# Minibinder design against a Cytophagales thiol:disulfide interchange protein

The binder covers a surface of the Cytophagales thiol:disulfide interchange protein made mostly of loops and neighbouring helices. The loops present a tryptophan, other nonpolar side chains and exposed backbone, while the helices carry several lysines and arginines.

Target sequence: MRNSVILLLLIAVISCQPKKESFLSKVQLTDLKGETLDSEQFSNKVVILNLWATWCNPCIKEMPDLVEMEKELPEDFVLILASDESLEKIQQFIERRSFDLSFTQIQTSVESLGVYSLPTTFIIGKEGQLLETLVGARKWDSPEQIEQLKTYLK

Starting minibinder, 74 residues: DVIDRLVNSDEDVDIDWDEFEDIYEEMKDDPEMRRLFEEVDRETKYTGTFRFQRRYNRRLRRIARRRGYRGLRR

Backbone model:
Amino acid sequence: MRNSVILLLLIAVISCQPKKESFLSKVQLTDLKGETLDSEQFSNKVVILNLWATWCNPCIKEMPDLVEMEKELPEDFVLILASDESLEKIQQFIERRSFDLSFTQIQTSVESLGVYSLPTTFIIGKEGQLLETLVGARKWDSPEQIEQLKTYLK
Amino acid sequence: DVIDRLVNSDEDVDIDWDEFEDIYEEMKDDPEMRRLFEEVDRETKYTGTFRFQRRYNRRLRRIARRRGYRGLRR
């Protein structure tokens, strides 16, 4: 009887571990339907989080390269584009431009993430840790950039 | 209409890039509009700051208000 109670308490303690705070856990995203995306669904993925806005010409200019990059990356990667603008503004812009990309709204203050210019891209490791902050538009589909991204899997 | 929002709103109006290009195409005969577009194109080649975006929106509003008033005059 006492040994069974001790075992149950040990199991409960193990099962009730607090969630580790990570960079990814600070990022709150909603999908285009307005539903919150749980950061845990990106567990074991390298997350490429691209911050953009509808007023940001260099953000828009690099989107075709992001489309091509996503085709070249292993399934270990997930590419998410996030804007802090209203869902209506994001949806209206996307409807005028047919990019095959995963668009979201970010609820987290981009200033609280240290972002003052766009585009800014965070590379987030499989454990939710920030690996790199990349500021400015880039040739995402270049062989050099693709090779560099794949090093984050190692 | 985005031009109506720019001219008649007391609040800052956030315009997207497609709207900015549409306004430019309508007003490109205005030398001040051409200079604004050239500056934006040059300054936002690789990045855009939130501060710069607010600044060019204000200039755009001033241009649109001047032309909107002139457009009402026959």

All structures and outcomes here are computed by a predictive model rather than measured, and real binding may differ.

In the starting design, binder W17 lies against target N57 and I60, hydrogen bonding to N57 and the backbone of T54. Binder D16, D18 and D41 form salt bridges with basic target residues. The backbones of binder Y46, G48 and F50 pair with those of target A137, L118 and Y116, respectively, and binder F50, Q53 and Y56 gather around target W55.

Each trial makes one substitution in the reference, meaning the best design so far.

## 1. D16S

If D16S is made, the binder is predicted to bind the target better. In the loop before binder helix 2, D16 rests against target T54 and forms a salt bridge with target R96. Serine keeps the first contact and gives up the second, while binder E19 gains a salt bridge with target K89. A small neutral residue may let this acidic stretch pair more comfortably with the target's basic side chains. D16S is carried forward into the reference.

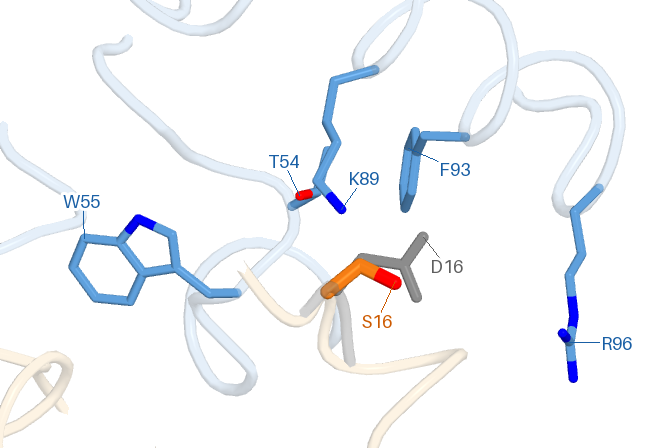
D16S, with the old side chain in gray, the new one in orange, and target T54, W55, K89, F93 and R96 in blue. Throughout, dashed lines are the polar contacts of just the one model drawn; the text goes by what most predictions agree on, which may be fewer bonds.

## 2. Y46D

Y46D, in the loop between binder helices 3 and 4, greatly weakens predicted binding. Aspartate retains the backbone hydrogen bond to target A137, but binder Y56 loses its hydrogen bond to the backbone of target W55. Exchanging a large ring for a short, charged group may change how the loop supports the next helix.

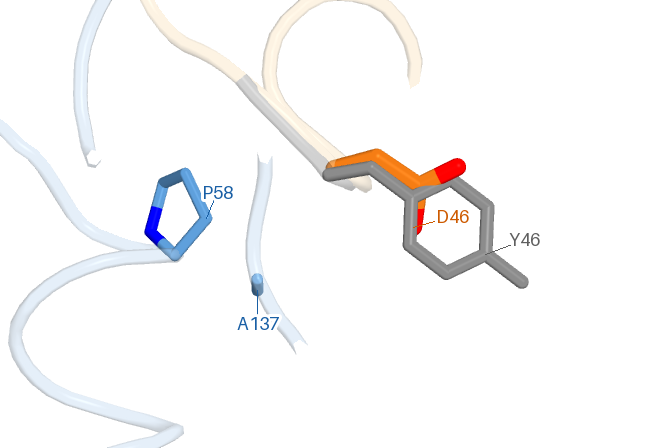
Binder substitution Y46D with target P58 and A137.

## 3. K45E

In the K45E variant, the binder's modelled hold on the target is weaker. Lysine and glutamate both merely graze target P58 from this loop position, so the local contacts do not explain the result. The bond from binder Y56 to target W55 disappears, which suggests that the charge reversal acts indirectly.

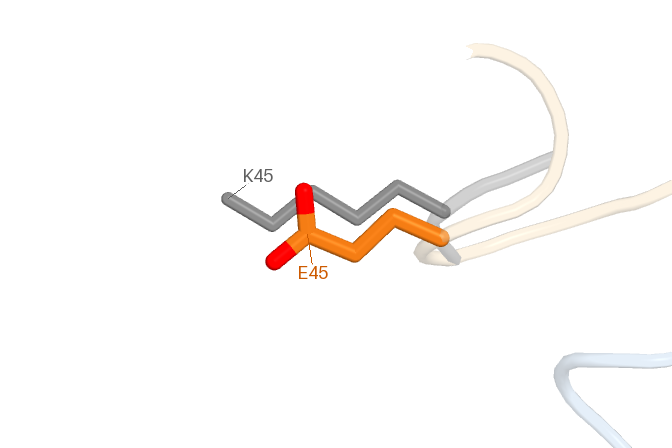
Binder substitution K45E, with no target residue near enough to be drawn.

## 4. T47A

With T47A in place, the binder appears in the prediction to match the reference. Binder T47 lightly brushes target P58, S117, L118, P119, V135 and G136, and alanine stays near all but V135. The salt bridge from binder D41 to target K61 is lost. Neither that bridge nor the threonine hydroxyl seems essential in this setting, and the reference keeps T47.

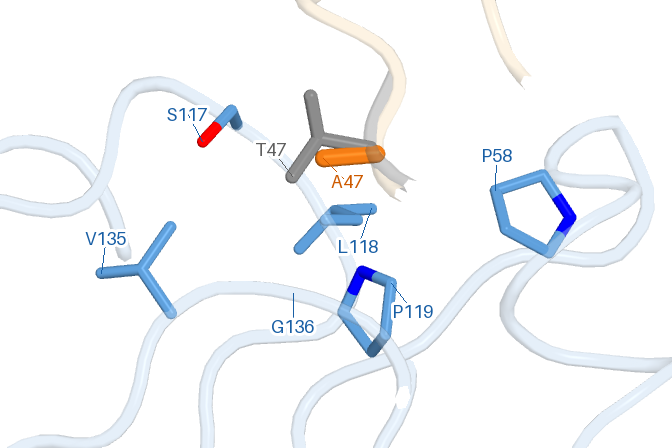
Binder substitution T47A among target P58, S117, L118, P119, V135 and G136.

## 5. Y46L

The Y46L variant is expected to show far weaker binding than the reference. Leucine loses the backbone hydrogen bond to target A137 and only skims that residue and the surrounding surface. Binder Y56 also lets go of the target W55 backbone. Since a nonpolar replacement fares poorly, as the acidic one does, the loop may depend on tyrosine's particular shape or chemistry.

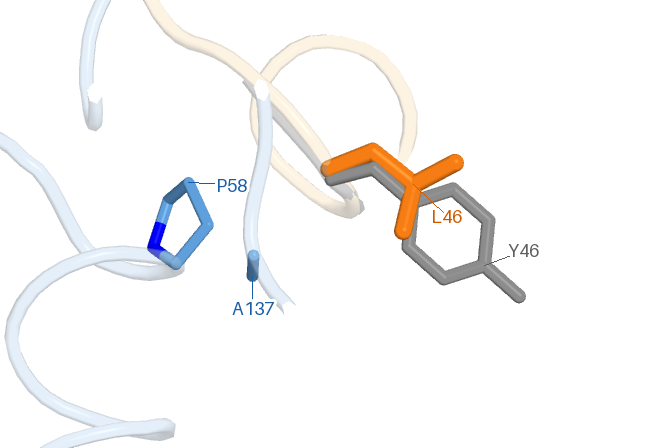
Binder substitution Y46L with target P58 and A137.

## 6. T49V

If T49V is made, the binder is predicted to bind much worse. Binder T49 makes glancing contact with target W55, Y116 and S117, and valine keeps only the touch on W55. The hydrogen bond from binder Y56 is lost too. Valine is nearly the same size as threonine but has a methyl in place of the hydroxyl, so that polar group probably helps set the loop's conformation.

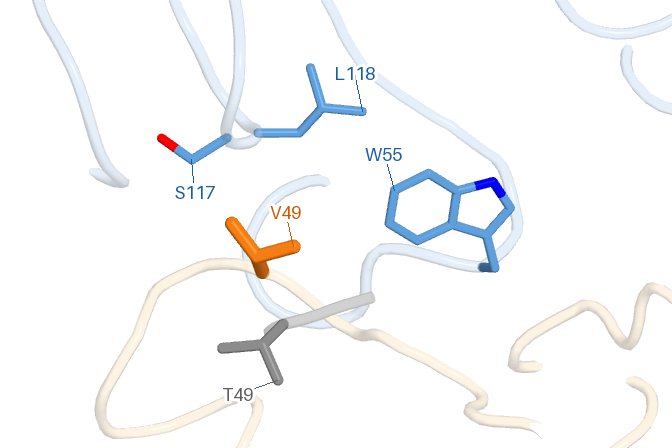
T49V with target W55, S117 and L118, the old binder overlaid on the new pose.

## 7. K45Y

The aromatic substitution K45Y sharply weakens computed binding. Where lysine only grazes target P58, tyrosine also comes near target K61 and A137, without settling against any of them. Meanwhile, binder F50 loses its packing against target V110. Both replacements tried for K45 remove a positive charge, which may matter to the binder's own structure.

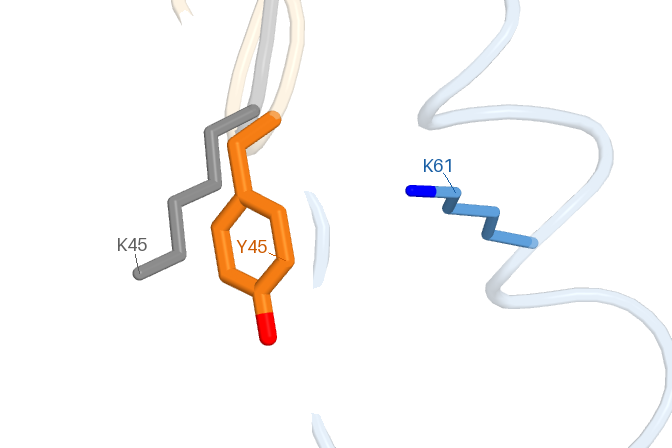
Binder substitution K45Y beside target K61.

## 8. T49I

In the T49I variant, the binder's predicted hold is far weaker. Isoleucine gives up threonine's light contacts and finds no stable partner on the target. Binder Y46 and Y56 lose their hydrogen bonds to target A137 and W55, and binder F50 comes away from target V110. As with valine, removing the hydroxyl may unsettle the loop, here with losses on both sides of the substitution.

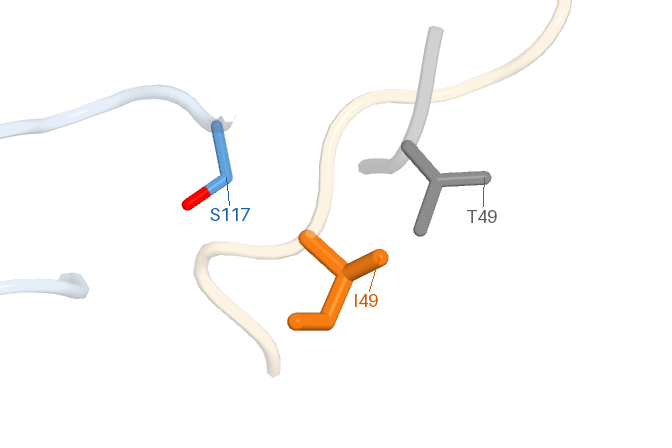
T49I with target S117, the old binder overlaid on the new pose.

## 9. T44E

With T44E in place, the binder is modelled to underperform the reference. T44, in binder helix 3, sits at the fringe of target N57 and P58, and glutamate stays near P58 alone. So small a change in contacts explains little, though a charge with no partner may be unwelcome here.

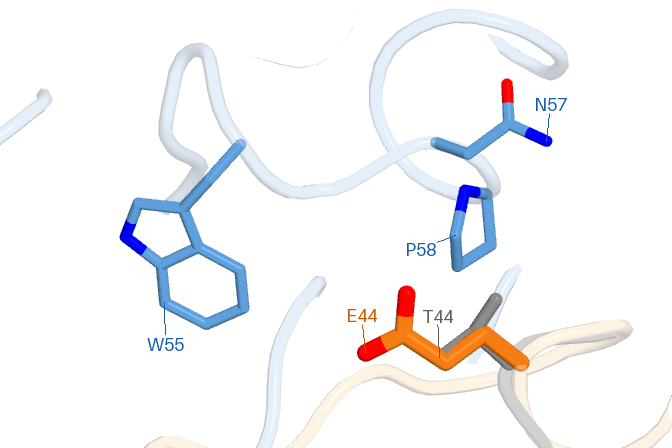
Binder substitution T44E with target W55, N57 and P58.

## 10. Q53I

The Q53I variant is expected to bind far more weakly than the reference. Both side chains lie against target W55 from binder helix 4, but with isoleucine the nearby binder Y56 no longer bonds to that tryptophan's backbone. Isoleucine branches close to the main chain and lacks an amide, so it may seat the helix differently despite being more hydrophobic.

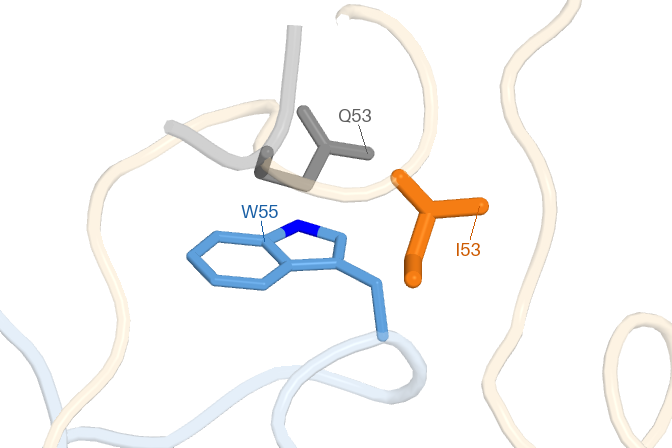
Binder substitution Q53I beside target W55.

## 11. T44Y

If T44Y is made, predicted binding becomes much worse. Tyrosine presses against target W55 and P58, a closer engagement than threonine achieves. However, binder D41 loses its salt bridge to target K61, binder F50 its contact with target V110, and binder Y56 its bond to target W55. The bulky ring seems to win its contacts by displacing other parts of the interface.

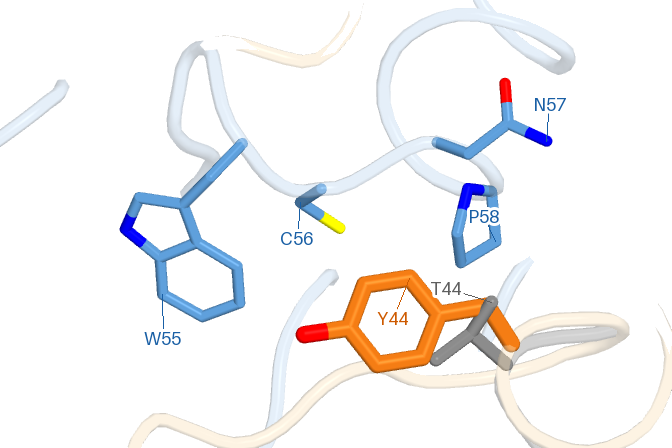
Binder substitution T44Y with target W55, C56, N57 and P58.

## 12. T47H

The loop substitution T47H leaves predicted binding about as it is. Histidine rests against target S117, replacing threonine's scattered light contacts. Together with the alanine result, this suggests that the position tolerates side chains of quite different sizes. T47 stays in the reference.

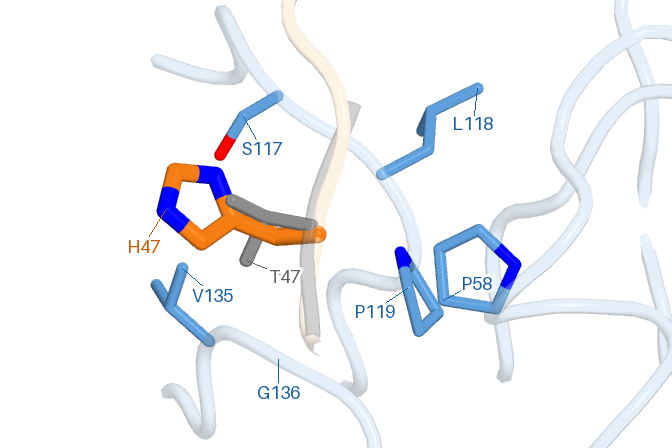
Binder substitution T47H among target P58, S117, L118, P119, V135 and G136.

## 13. S16R

In the S16R variant, the computed hold on the target is weaker. Arginine keeps the contact with target T54, reaches target K89 and Q92, and hydrogen bonds to Q92. It also brings a positive charge close to target R96, and the salt bridges from binder D18 to target R97 and from binder E19 to target K89 break. Repulsion and lost charge pairing probably outweigh the added contacts.

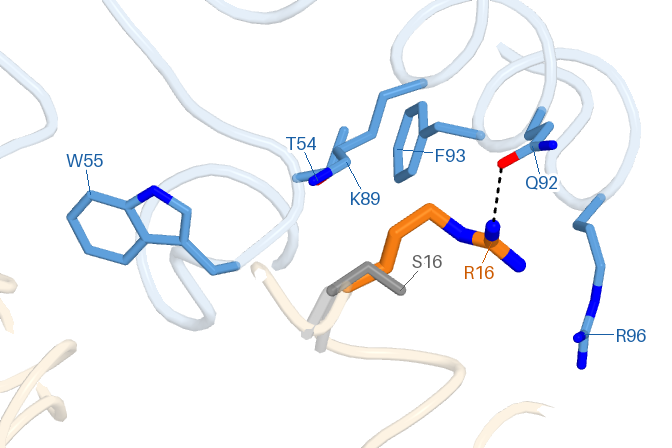
Binder substitution S16R with target T54, W55, K89, Q92, F93 and R96.

## 14. S16L

With S16L in place, the binder is predicted to fall far short of the reference. Serine sits against target T54, but the leucine variant cannot be placed reliably on the target, so there are no new contacts to interpret. That serine outperforms aspartate, arginine and leucine suggests a preference for a small, uncharged, polar residue.

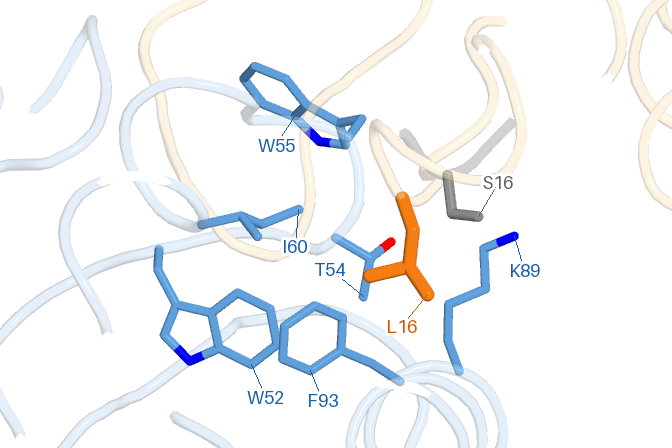
The S16L variant overlaid on the earlier design's pose, with target W52, T54, W55, I60, K89 and F93.

## 15. Q53N

The Q53N variant is expected to show much weaker binding than the reference. Glutamine lies against target W55, whereas the asparagine variant yields no trustworthy bound arrangement. Asparagine keeps the amide but is one methylene shorter. Taken with Q53I, this hints that both glutamine's reach and its unbranched stem or polar tip matter.

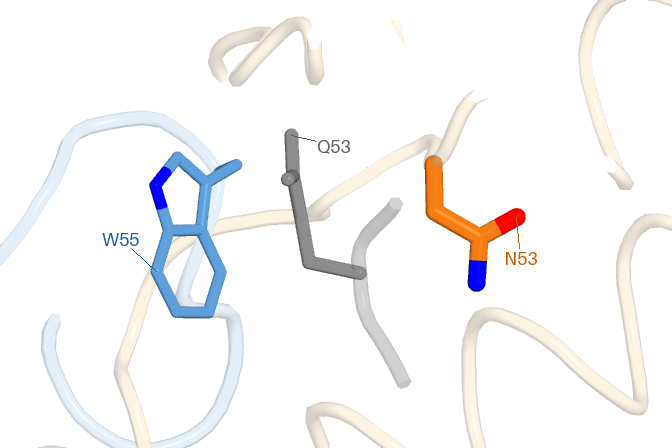
The Q53N variant overlaid on the earlier design's pose, with target W55.

## 16. D14E

If D14E is made, the binder is predicted to bind about equally well. This loop residue keeps its backbone hydrogen bond to target K89, and the longer side chain now touches and hydrogen bonds to target W55. It also approaches the negatively charged target E85, which may cancel the gain. The reference keeps D14.

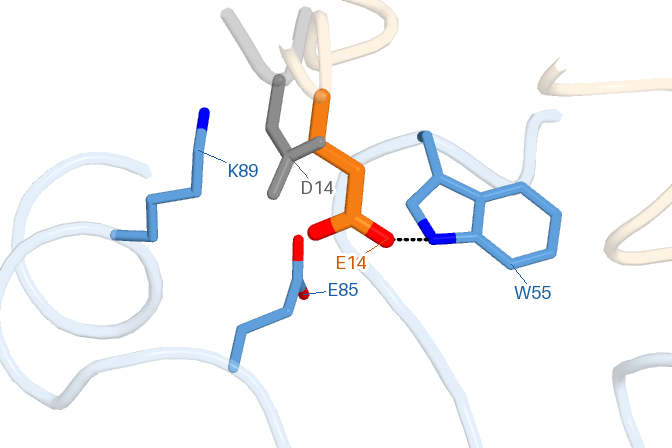
Binder substitution D14E with target W55, E85 and K89.

## 17. G48I

The loop substitution G48I strengthens predicted binding. Glycine offers only a backbone hydrogen bond to target L118. Isoleucine preserves it and nestles against target W55, C56 and P58. Alongside, binder T47 gains hydrogen bonds to target S117 and the backbone of target L118, and binder F50 gains contact with target V115. The branched side chain plausibly fills a nonpolar gap while stiffening the loop. G48I is carried forward.

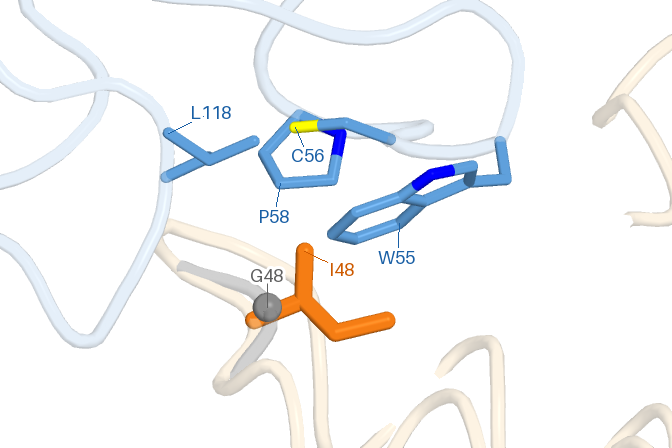
Binder substitution G48I with target W55, C56, P58 and L118.

## The final design

The best design overall carries D16S and G48I. It is predicted to bind far better than the starting design, and its interface is modelled with confidence.

Final sequence: DVIDRLVNSDEDVDISWDEFEDIYEEMKDDPEMRRLFEEVDRETKYTITFRFQRRYNRRLRRIARRRGYRGLRR

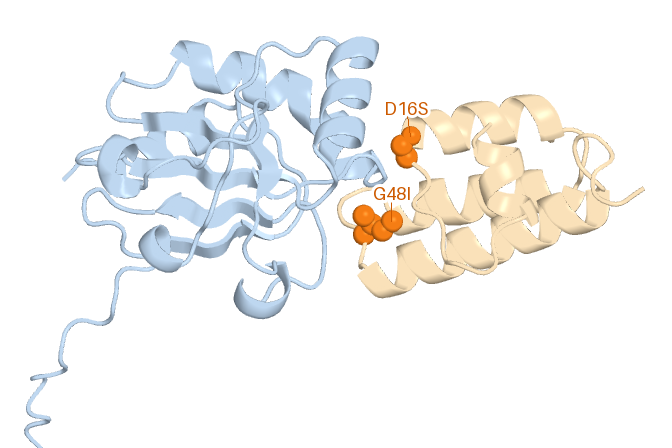
The final complex, with the target in pale blue, the binder in pale orange, and the side chains from D16S and G48I as orange spheres.

## What this target wants from a binder

The predictions favor a binder that surrounds target W55. Binder W17, I48, F50 and Q53 all lie against it, and binder Y56 hydrogen bonds to its backbone. Position 48 benefits from a hydrophobic side chain, and position 53 prefers glutamine to isoleucine or asparagine. The aromatics at binder positions 17, 50 and 56 are never varied, so their value is inferred from contacts. Many of the poorer variants lose the Y56 bond or the contact between binder F50 and target V110.

They also favor backbone pairing from binder positions 46, 48 and 50 to target A137, L118 and Y116. Around this stretch, binder T44, K45, Y46 and T49 do better than every replacement tried, even though their side chains make little contact with the target in those trials. Binder position 47 accepts alanine or histidine next to G48, but may be less tolerant next to I48, where its threonine forms hydrogen bonds.

Facing target K89, R96 and R97, the favored arrangement is a small serine at binder position 16, with salt bridges supplied by binder D18, E19, E21 and D22. Either acidic residue serves at binder position 14.

The changes to avoid in the binder are a bulky or positive residue at 16, a larger residue at 44 and a purely hydrophobic one at 49. More generally, the predictions favor new packing when it leaves the surrounding hydrogen bonds and contacts intact.